# Fitting an antibody to the helical face of a Vibrio DUF4169 protein

How do you grip a surface that offers only a little grease among a lot of polar side chains? On this DUF4169 family protein from Vibrio, the site spans two helices and their connecting loop, where leucine, isoleucine and alanine sit among amides and charges of both signs. A binder has to cover the carbon without stranding the polar groups.

The target: MPKDRNLVNFSEEYELNNRLKRNNKRQTEENRQKLKNIGDKAKKQLNKTRLTHEELDNAIERNQDKLD

The starting antibody Fv: VH: QVQLLESGGKLVKPGGSLRLSCAASGFTFSEYLMIWIRQAPGKGLEWISYITEDDFIIIYADSLMGRFTISRDNAKNSLYLQMNSLRTEDTAVYYCARGKPVESSKGKGRVVPGHWGQGTLVTVSS VL: DIVMTQSPLSLPVTPGEPASISCRSSQSLVDSKGVNYLEWYLQKPGQSPQLLIYLASNRESGVPDRFSGSGSGTDFTLKISRVEAEDAGVYYCMQSLSSEMTFGGGTKVEIK

This is the structural model for those sequences.
């Protein structure tokens, strides 16, 4: 499918940093790990193995207090 | 046995507000993604929103333009839909549904509407 | 939005006869693993919808085996091998590939 670029690659540091920057969060290794944890919970609740950028941004928006 | 009972539907004027409730019983409510779907009279089904188990993810249909807010109270086994700035085109039967994670032999699907409540009618008219 | 198109709009059927309902999506619903993100619902007169088929071909618990789903990608079919009076109602397909789920317009099955 031509939509793979809409999916988050959690192994790519720059993708995690882009999401942190977009949400005005510090681009630290600690925050990148917390973001991976947010992603894991979202995947479980949505029954998915990968998330779209929109899905991850929605999860970040509702969990801003978990990121520095 | 799974039961979902919507309430709060009534006649309201355009521009008004209304809060719908969905009371759940017969299952562990806090373990399920919950969904609102509506059906205008004589029309088909339209998904509105879902909310995951602990409010971690909330998604709305783009067409609602921020007028509706989904919420849940797991201690009361209840799902809610706050509707503001109501329009005549919001007239519909509103259903709540329990999310069902689906899977086939080839892999996982998403979470889809499984068990549905009876619906509650909202009429928006002058 | 992914547009779901059903045909026919209305389907009168004699009891005991087969019925076939078509659903076409504006985008492919199959992923790289071969999973088809397509559901079928039945809304009987005066009732709320009920899940019949998930992921194109999997019957929900309690659904009689006269119901079968097939298809892949953009073209899907629901078949009822021998229609019974209780099968009357409106059948909807729904895509679940997107977070914003969308339904087809419905096919009304009437028993003659």
């Amino acid at each position: 499918m031509p939509k793979d670029r809409n999916l988050v690659n959690f192994s790519e540091e720059y993708e995690l940093n882009n999401r942190l920057k977009r949400n005005n969060k510090r681009q630290t290794e600690e925050n990148r790990q917390k973001l991976k944890n947010i992603g894991d919970k979202a995947k479980k609740q949505l029954n998915k193995t990968r998330l779209t950028h929109e899905e991850l941004d929605n999860a970040i928006e509702r969990n801003q207090d978990k990121l520095d | 046995q799974v039961q979902l009972l919507e309430s709060g539907g009534k006649l309201v004027k355009p521009g008004g507000s209304l809060r719908l409730s969905c009371a759940a019983s017969g299952f562990t409510f806090s373990e399920y993604l919950m969904i609102w779907i509506r059906q205008a009279p004589g029309k088909g089904l339209e998904w509105i929103s879902y909310i995951t188990e602990d409010d971690f993810i909330i998604i709305y249909a783009d067409s609602l333009m921020g007028r509706f807010t989904i919420s849940r109270d797991n201690a009361k086994n209840s799902l809610y839909l706050q509707m503001n700035s109501l329009r005549t085109e919001d007239t519909a039967v509103y259903y709540c549904a329990r999310g069902k994670p689906v899977e086939s032999s080839k892999g996982k699907g998403r979470v889809v509407p499984g068990h549905w409540g009876q619906g509650t009618l909202v009429t928006v008219s002058s | 939005d992914i547009v779901m198109t059903q045909s026919p709009l209305s389907l009168p059927v004699t009891p005991g006869e087969p019925a076939s309902i078509s659903c076409r999506s504006s985008q492919s619903l199959v992923d790289s693993k071969g999973v088809n993100y397509l559901e079928w619902y039945l809304q009987k007169p005066g009732q709320s919808p009920q899940l019949l088929i998930y992921l194109a071909s999997n019957r929900e618990s309690g659904v009689p085996d006269r119901f079968s789903g097939s298809g892949s990608g953009t073209d899907f079919t629901l078949k009822i091998s021998r229609v019974e009076a209780e099968d009357a109602g409106v059948y909807y397909c729904m895509q679940s590939l997107s977070s914003e789920m969308t339904f087809g317009g419905g096919t009304k099955v009437e028993i003659k």

Every structure here is a computed model, and every binding outcome is a prediction drawn from such models. Numbering is sequential along each chain. Antibody residues are marked heavy or light, and unmarked residues are the target's. Each variant is compared with the reference, the best design so far.

## 1. Heavy F56W and G109Y

This pair is predicted to bind far worse. In the reference, heavy Phe56 in CDR-H2 lies against Ile38, Lys41, Ala42, Gln45 and Asn63, while the backbone of heavy Gly109 in CDR-H3 hydrogen-bonds to Asn47. The variant has no reliable pose, and either enlargement could be responsible.

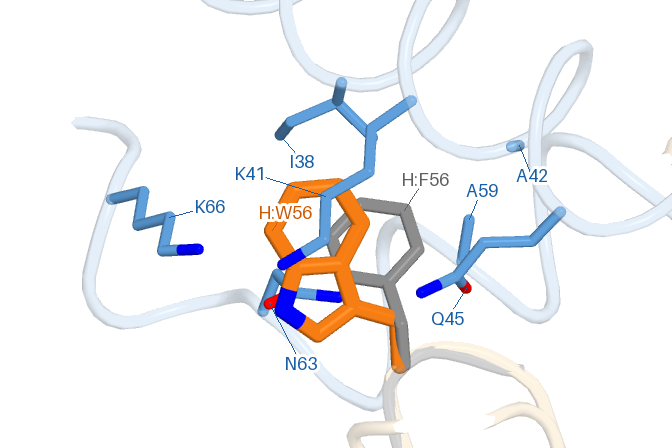
Heavy F56W laid onto the earlier pose near Ile38, Lys41 and Ala42, with the old side chain gray, the new one orange and target residues blue. Dashes in these pictures mark polar contacts in a single prediction; the text follows the consensus of the predictions, so the two can differ.

## 2. Heavy T52I and F56Y

These swaps are predicted to be severely damaging, leaving the docking uncertain. Isoleucine lacks the hydroxyl with which heavy Thr52 can hydrogen-bond to Gln45, and tyrosine brings a hydroxyl into the phenylalanine's largely nonpolar niche. Their effects cannot be separated.

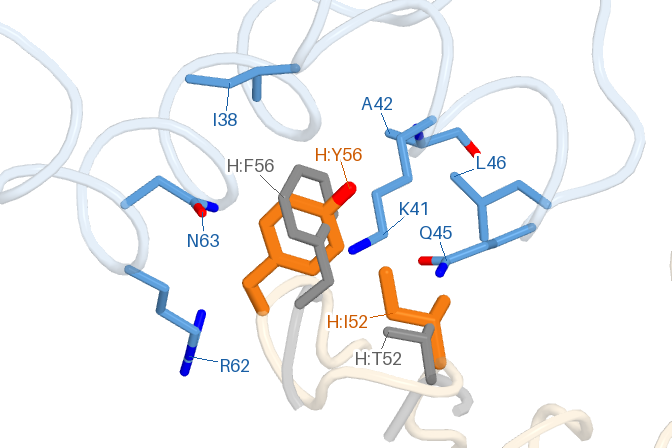
Heavy T52I and F56Y with Ile38, Ala42, Gln45 and Asn63.

## 3. Heavy S105D and light L97I

Both are predicted to be tolerated together, with no gain, so the reference stays. Heavy position 105 has no lasting target contact before or after, and light Leu97 in CDR-L3 gives up only a brush with Met1.

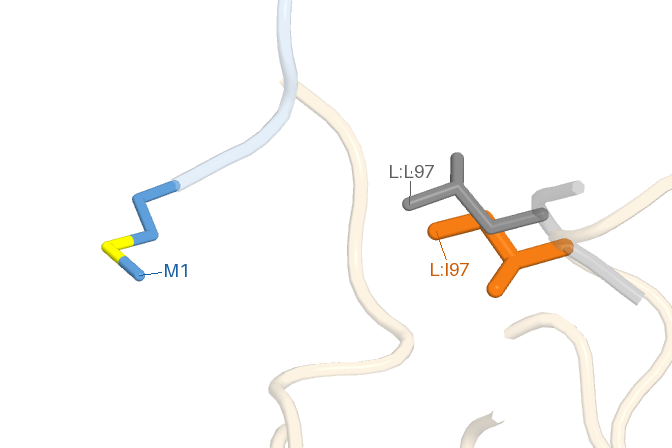
Light L97I with Met1.

## 4. Heavy G109L

Leucine here is predicted to weaken binding, and the complex no longer models convincingly. Glycine permits backbone angles that other residues resist, which may help this loop reach Asn47.

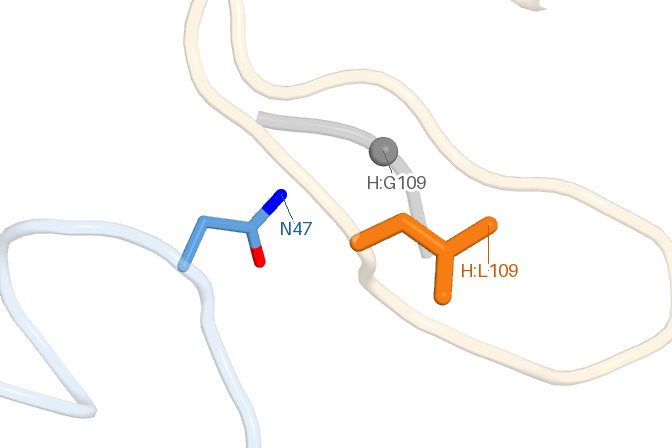
Heavy G109L with Asn47.

## 5. Heavy R110Y

Predicted binding is essentially unchanged. Heavy Arg110 in CDR-H3 rests against Lys48 despite their shared positive charge. Tyrosine removes that repulsion and touches both Leu46 and Lys48, but the tidier chemistry brings no advantage and is not kept.

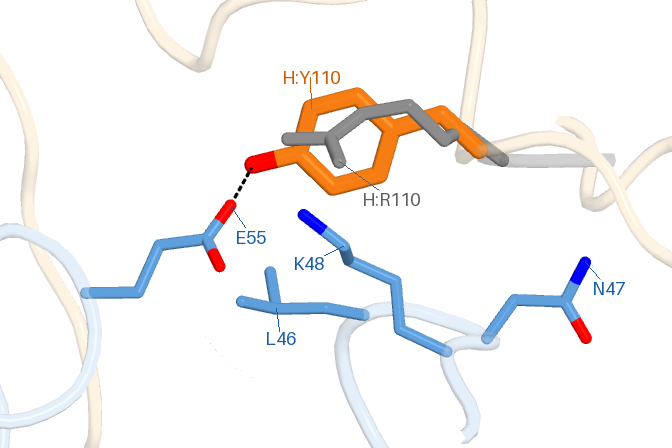
Heavy R110Y with Leu46, Asn47 and Lys48.

## 6. Heavy V102K and V111W

The variant is predicted to bind worse. In the reference's CDR-H3, heavy Val102 makes a backbone hydrogen bond to Asn47 and heavy Val111 leans on Leu46. Larger side chains may crowd these spots, though no dependable pose emerges to show it.

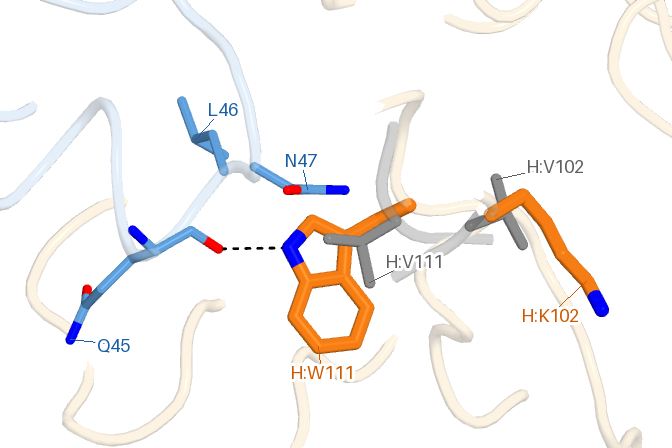
Heavy V102K and V111W with Gln45, Leu46 and Asn47.

## 7. Heavy P101K

This swap is predicted to be advantageous, and the variant becomes the reference. Heavy Pro101 in CDR-H3 simply sits against Asn47. Lysine keeps that contact and adds a hydrogen bond to the backbone of Lys44. Carbonyls near a helix's end often lack partners, so a long, flexible donor plausibly suits this spot.

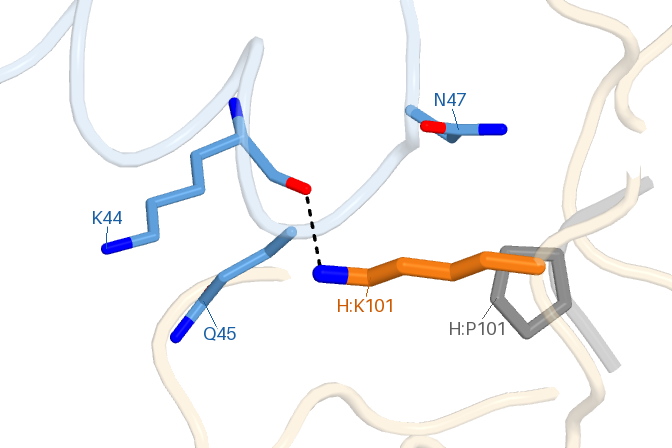
Heavy P101K with Lys44, Gln45 and Asn47.

## 8. Heavy D55G and light L97P

Together these are predicted to strengthen binding, and both join heavy Lys101 in the new reference. Heavy Gly55 retains the aspartate's backbone hydrogen bond to Arg62, perhaps with less strain in CDR-H2. Light Pro97 grazes Lys48, where leucine had no stable contact.

Elsewhere, light Ser99 gains a hydrogen bond to the target's Thr52, heavy Phe56 loses touch with Gln45, and heavy Asp62 comes near the like-charged Glu54. The interface seems to resettle, and neither swap can claim the credit alone.

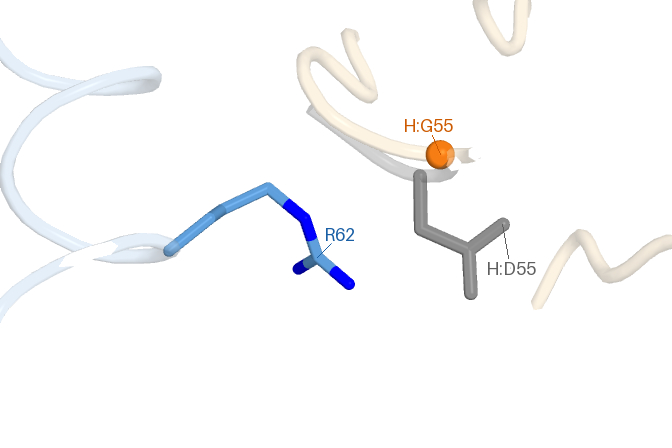
Heavy D55G with Arg62.

## 9. Heavy G55A and I57E

The pair is predicted to weaken binding sharply, with no trustworthy pose. Heavy Ile57 covers Ala42 and Leu46, a nonpolar patch where a carboxylate would probably be costly to bury. Alanine could also stiffen the backbone that meets Arg62.

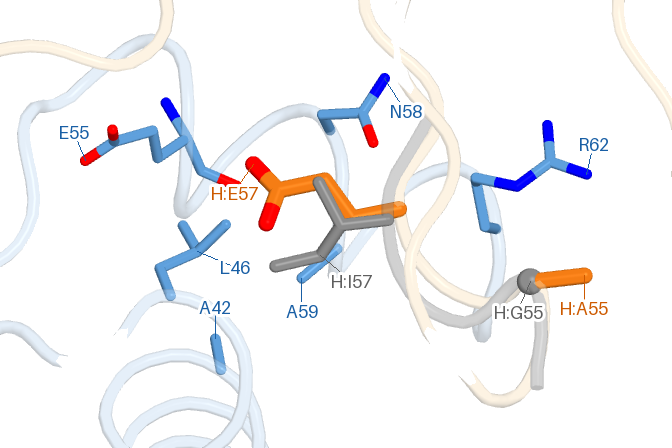
Heavy G55A and I57E laid onto the earlier pose, with Ala42, Leu46 and Arg62.

## 10. Heavy I57A

On its own, this swap is predicted to be highly damaging. The binding arrangement becomes uncertain even though no charge is added. Alanine is probably too short to cover Ala42 and Leu46, suggesting that the isoleucine's bulk matters.

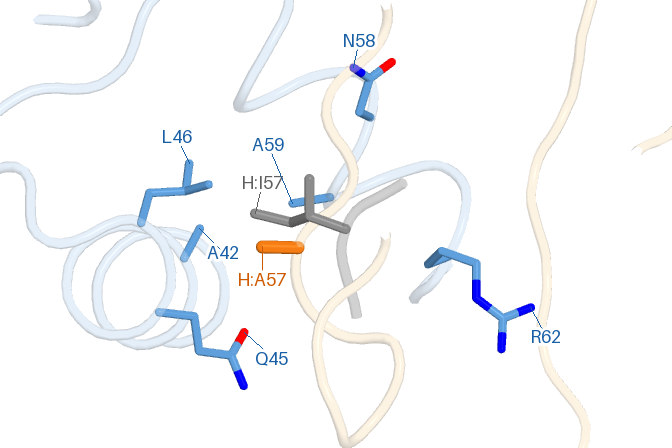
Heavy I57A with Ala42, Gln45 and Leu46.

## 11. Heavy T52A and light S99D

This variant is predicted to bind much worse. Heavy Ala52 still touches Gln45 but cannot keep the hydrogen bond. Light Asp99 loses the serine's bonds to the target's Thr52 and Glu54, and places a negative charge beside that glutamate. Heavy Arg110 also loses a backbone bond to Asn47. Heavy Phe56 regains Gln45, apparently too little to compensate.

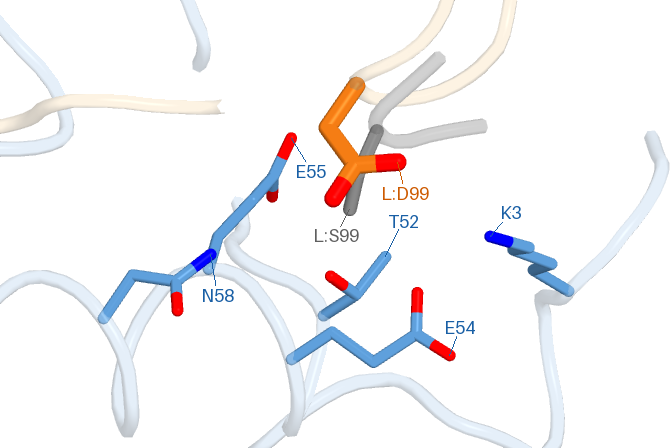
Light S99D with the target's Thr52, Glu54 and Glu55.

## 12. Heavy F56L and light V30M

A large predicted loss of binding follows, along with an unresolved pose. Leucine may not span the reference ring's contacts with Ile38, Lys41, Ala42, Ala59 and Asn63. Light Val30 in CDR-L1 makes no consistent contact, so suspicion falls on the heavy swap, though it is not isolated.

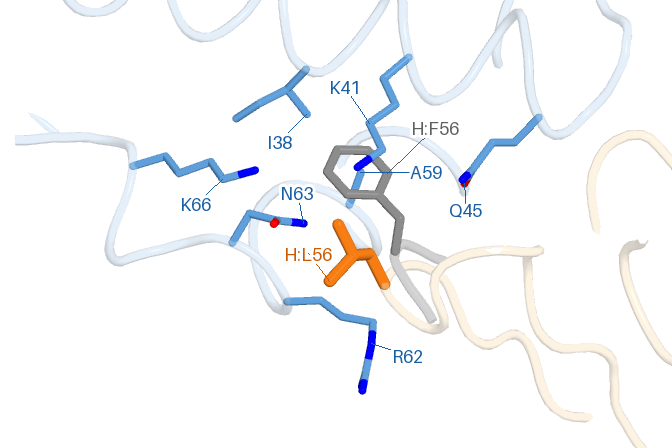
Heavy F56L laid onto the earlier pose, with Ile38, Lys41, Ala59 and Asn63.

## 13. Heavy E53L and R110Y

The combination is predicted to be damaging. Heavy Leu53 touches Gln45 as glutamate did, and heavy Phe56 recovers its contact there. Heavy Tyr110 stays against Lys48 but lacks the arginine's backbone bond to Asn47. Tyrosine was neutral in an earlier reference, so either the changed setting or heavy E53L could account for the loss.

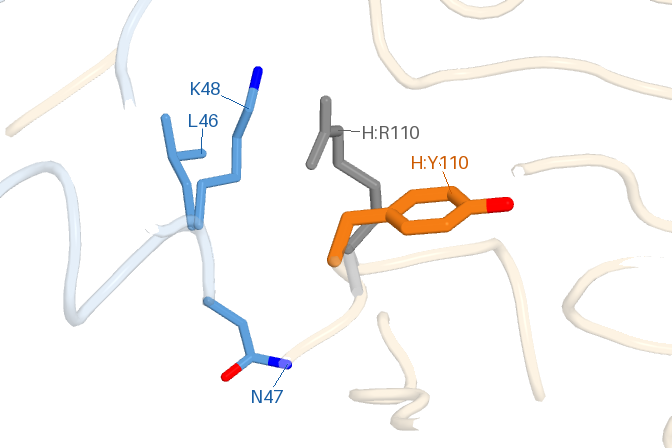
Heavy R110Y with Leu46, Asn47 and Lys48.

## 14. Heavy E103S

Serine is predicted to be tolerated. It turns the glutamate's glancing contact with Asn47 into a hydrogen bond, which may merely replace one with water. The reference keeps heavy Glu103.

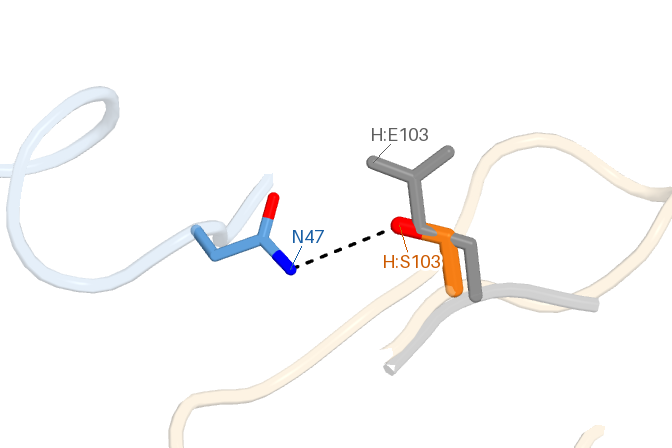
Heavy E103S with Asn47.

## 15. Heavy L33G

This swap is predicted to weaken binding greatly, and the complex loses its defined pose. Heavy Leu33 in CDR-H1 only skims Gln45 and Leu46, too little to explain the drop. It may instead brace the neighboring loops.

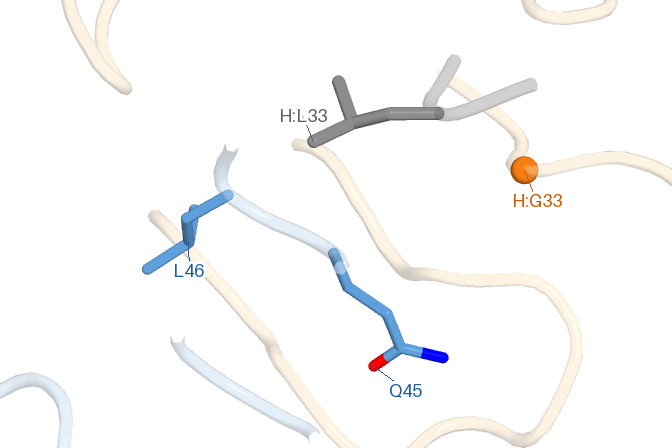
Heavy L33G with Gln45 and Leu46.

## 16. Heavy I57Y and light S98H

The variant is predicted to bind far worse and cannot be placed with confidence. Tyrosine may overfill the isoleucine's space against Ala42 and Leu46. Histidine also adds bulk where light Ser98 just reaches Lys48 and Glu55, so the blame may be shared.

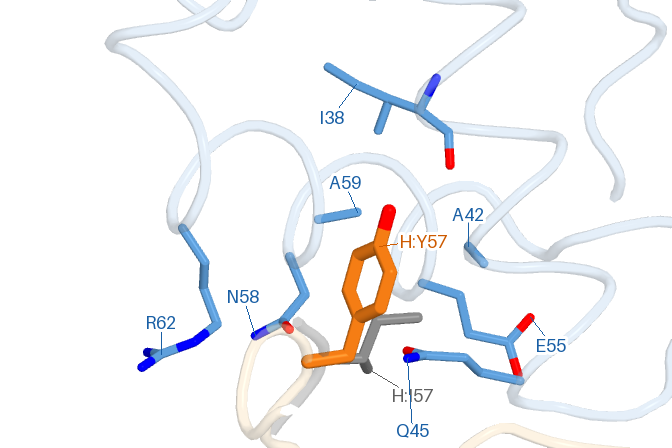
Heavy I57Y laid onto the earlier pose, with Ala42, Gln45 and Ala59.

## 17. Heavy R110L

Leucine is predicted to bind worse than arginine here. It preserves the backbone bond to Asn47 and the contact with Lys48 while removing the like charge, so the contacts leave the result unexplained.

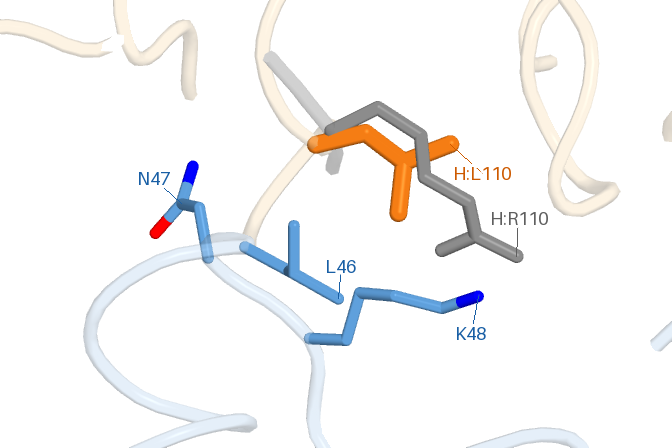
Heavy R110L with Leu46, Asn47 and Lys48.

## 18. Heavy D54Y

This swap is predicted to be very damaging, with no credible pose. Heavy Asp54 in CDR-H2 forms a salt bridge with Lys41 and a hydrogen bond to Gln45. A bulky neutral ring cannot supply the charge and probably misplaces the hydrogen bond.

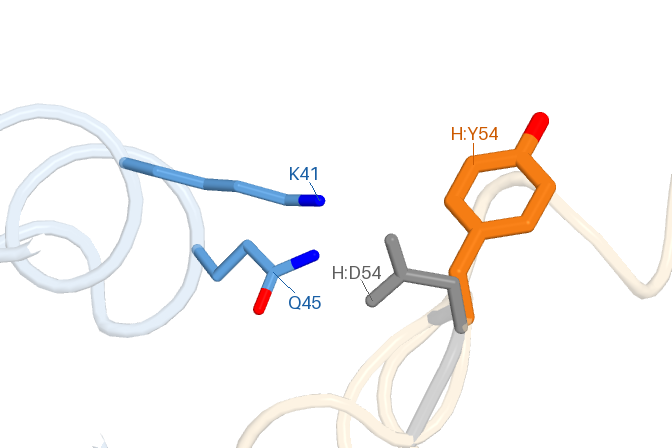
Heavy D54Y laid onto the earlier pose, with Lys41 and Gln45.

## What this target wants

The best design is variant 8, carrying heavy P101K, heavy D55G and light L97P. It is predicted to bind far better than the start, with moderate confidence in the modeled interface.

Its sequence: VH: QVQLLESGGKLVKPGGSLRLSCAASGFTFSEYLMIWIRQAPGKGLEWISYITEDGFIIIYADSLMGRFTISRDNAKNSLYLQMNSLRTEDTAVYYCARGKKVESSKGKGRVVPGHWGQGTLVTVSS VL: DIVMTQSPLSLPVTPGEPASISCRSSQSLVDSKGVNYLEWYLQKPGQSPQLLIYLASNRESGVPDRFSGSGSGTDFTLKISRVEAEDAGVYYCMQSPSSEMTFGGGTKVEIK

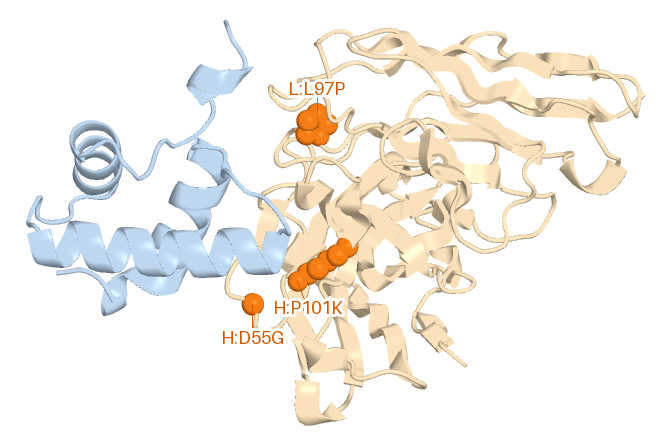
The final complex, with the target pale blue, the antibody pale orange and side chains that differ from the start as orange spheres.

The predictions favor a closely fitted CDR-H2. Heavy Ile57 supplies medium-sized nonpolar bulk against Ala42 and Leu46, and heavy Asp54 a short acid for Lys41 and Gln45. Heavy Phe56 bridging the helices and heavy Thr52 bonding to Gln45 also look worth keeping, although both were only changed in paired swaps.

Around that core, the models favor a long donor at heavy 101 for the Lys44 backbone, glycine at heavy 109, leucine at heavy 33, and heavy Gly55 together with light Pro97. A small, neutral hydroxyl at light 99 appears to suit the target's Thr52 and Glu54.

They argue against shrinking the nonpolar anchors, crowding them with larger rings or bringing acid toward Glu54. Removing an apparent flaw is no sure gain either: neither replacement for heavy Arg110 improves predicted binding, despite its like-charged neighbor Lys48.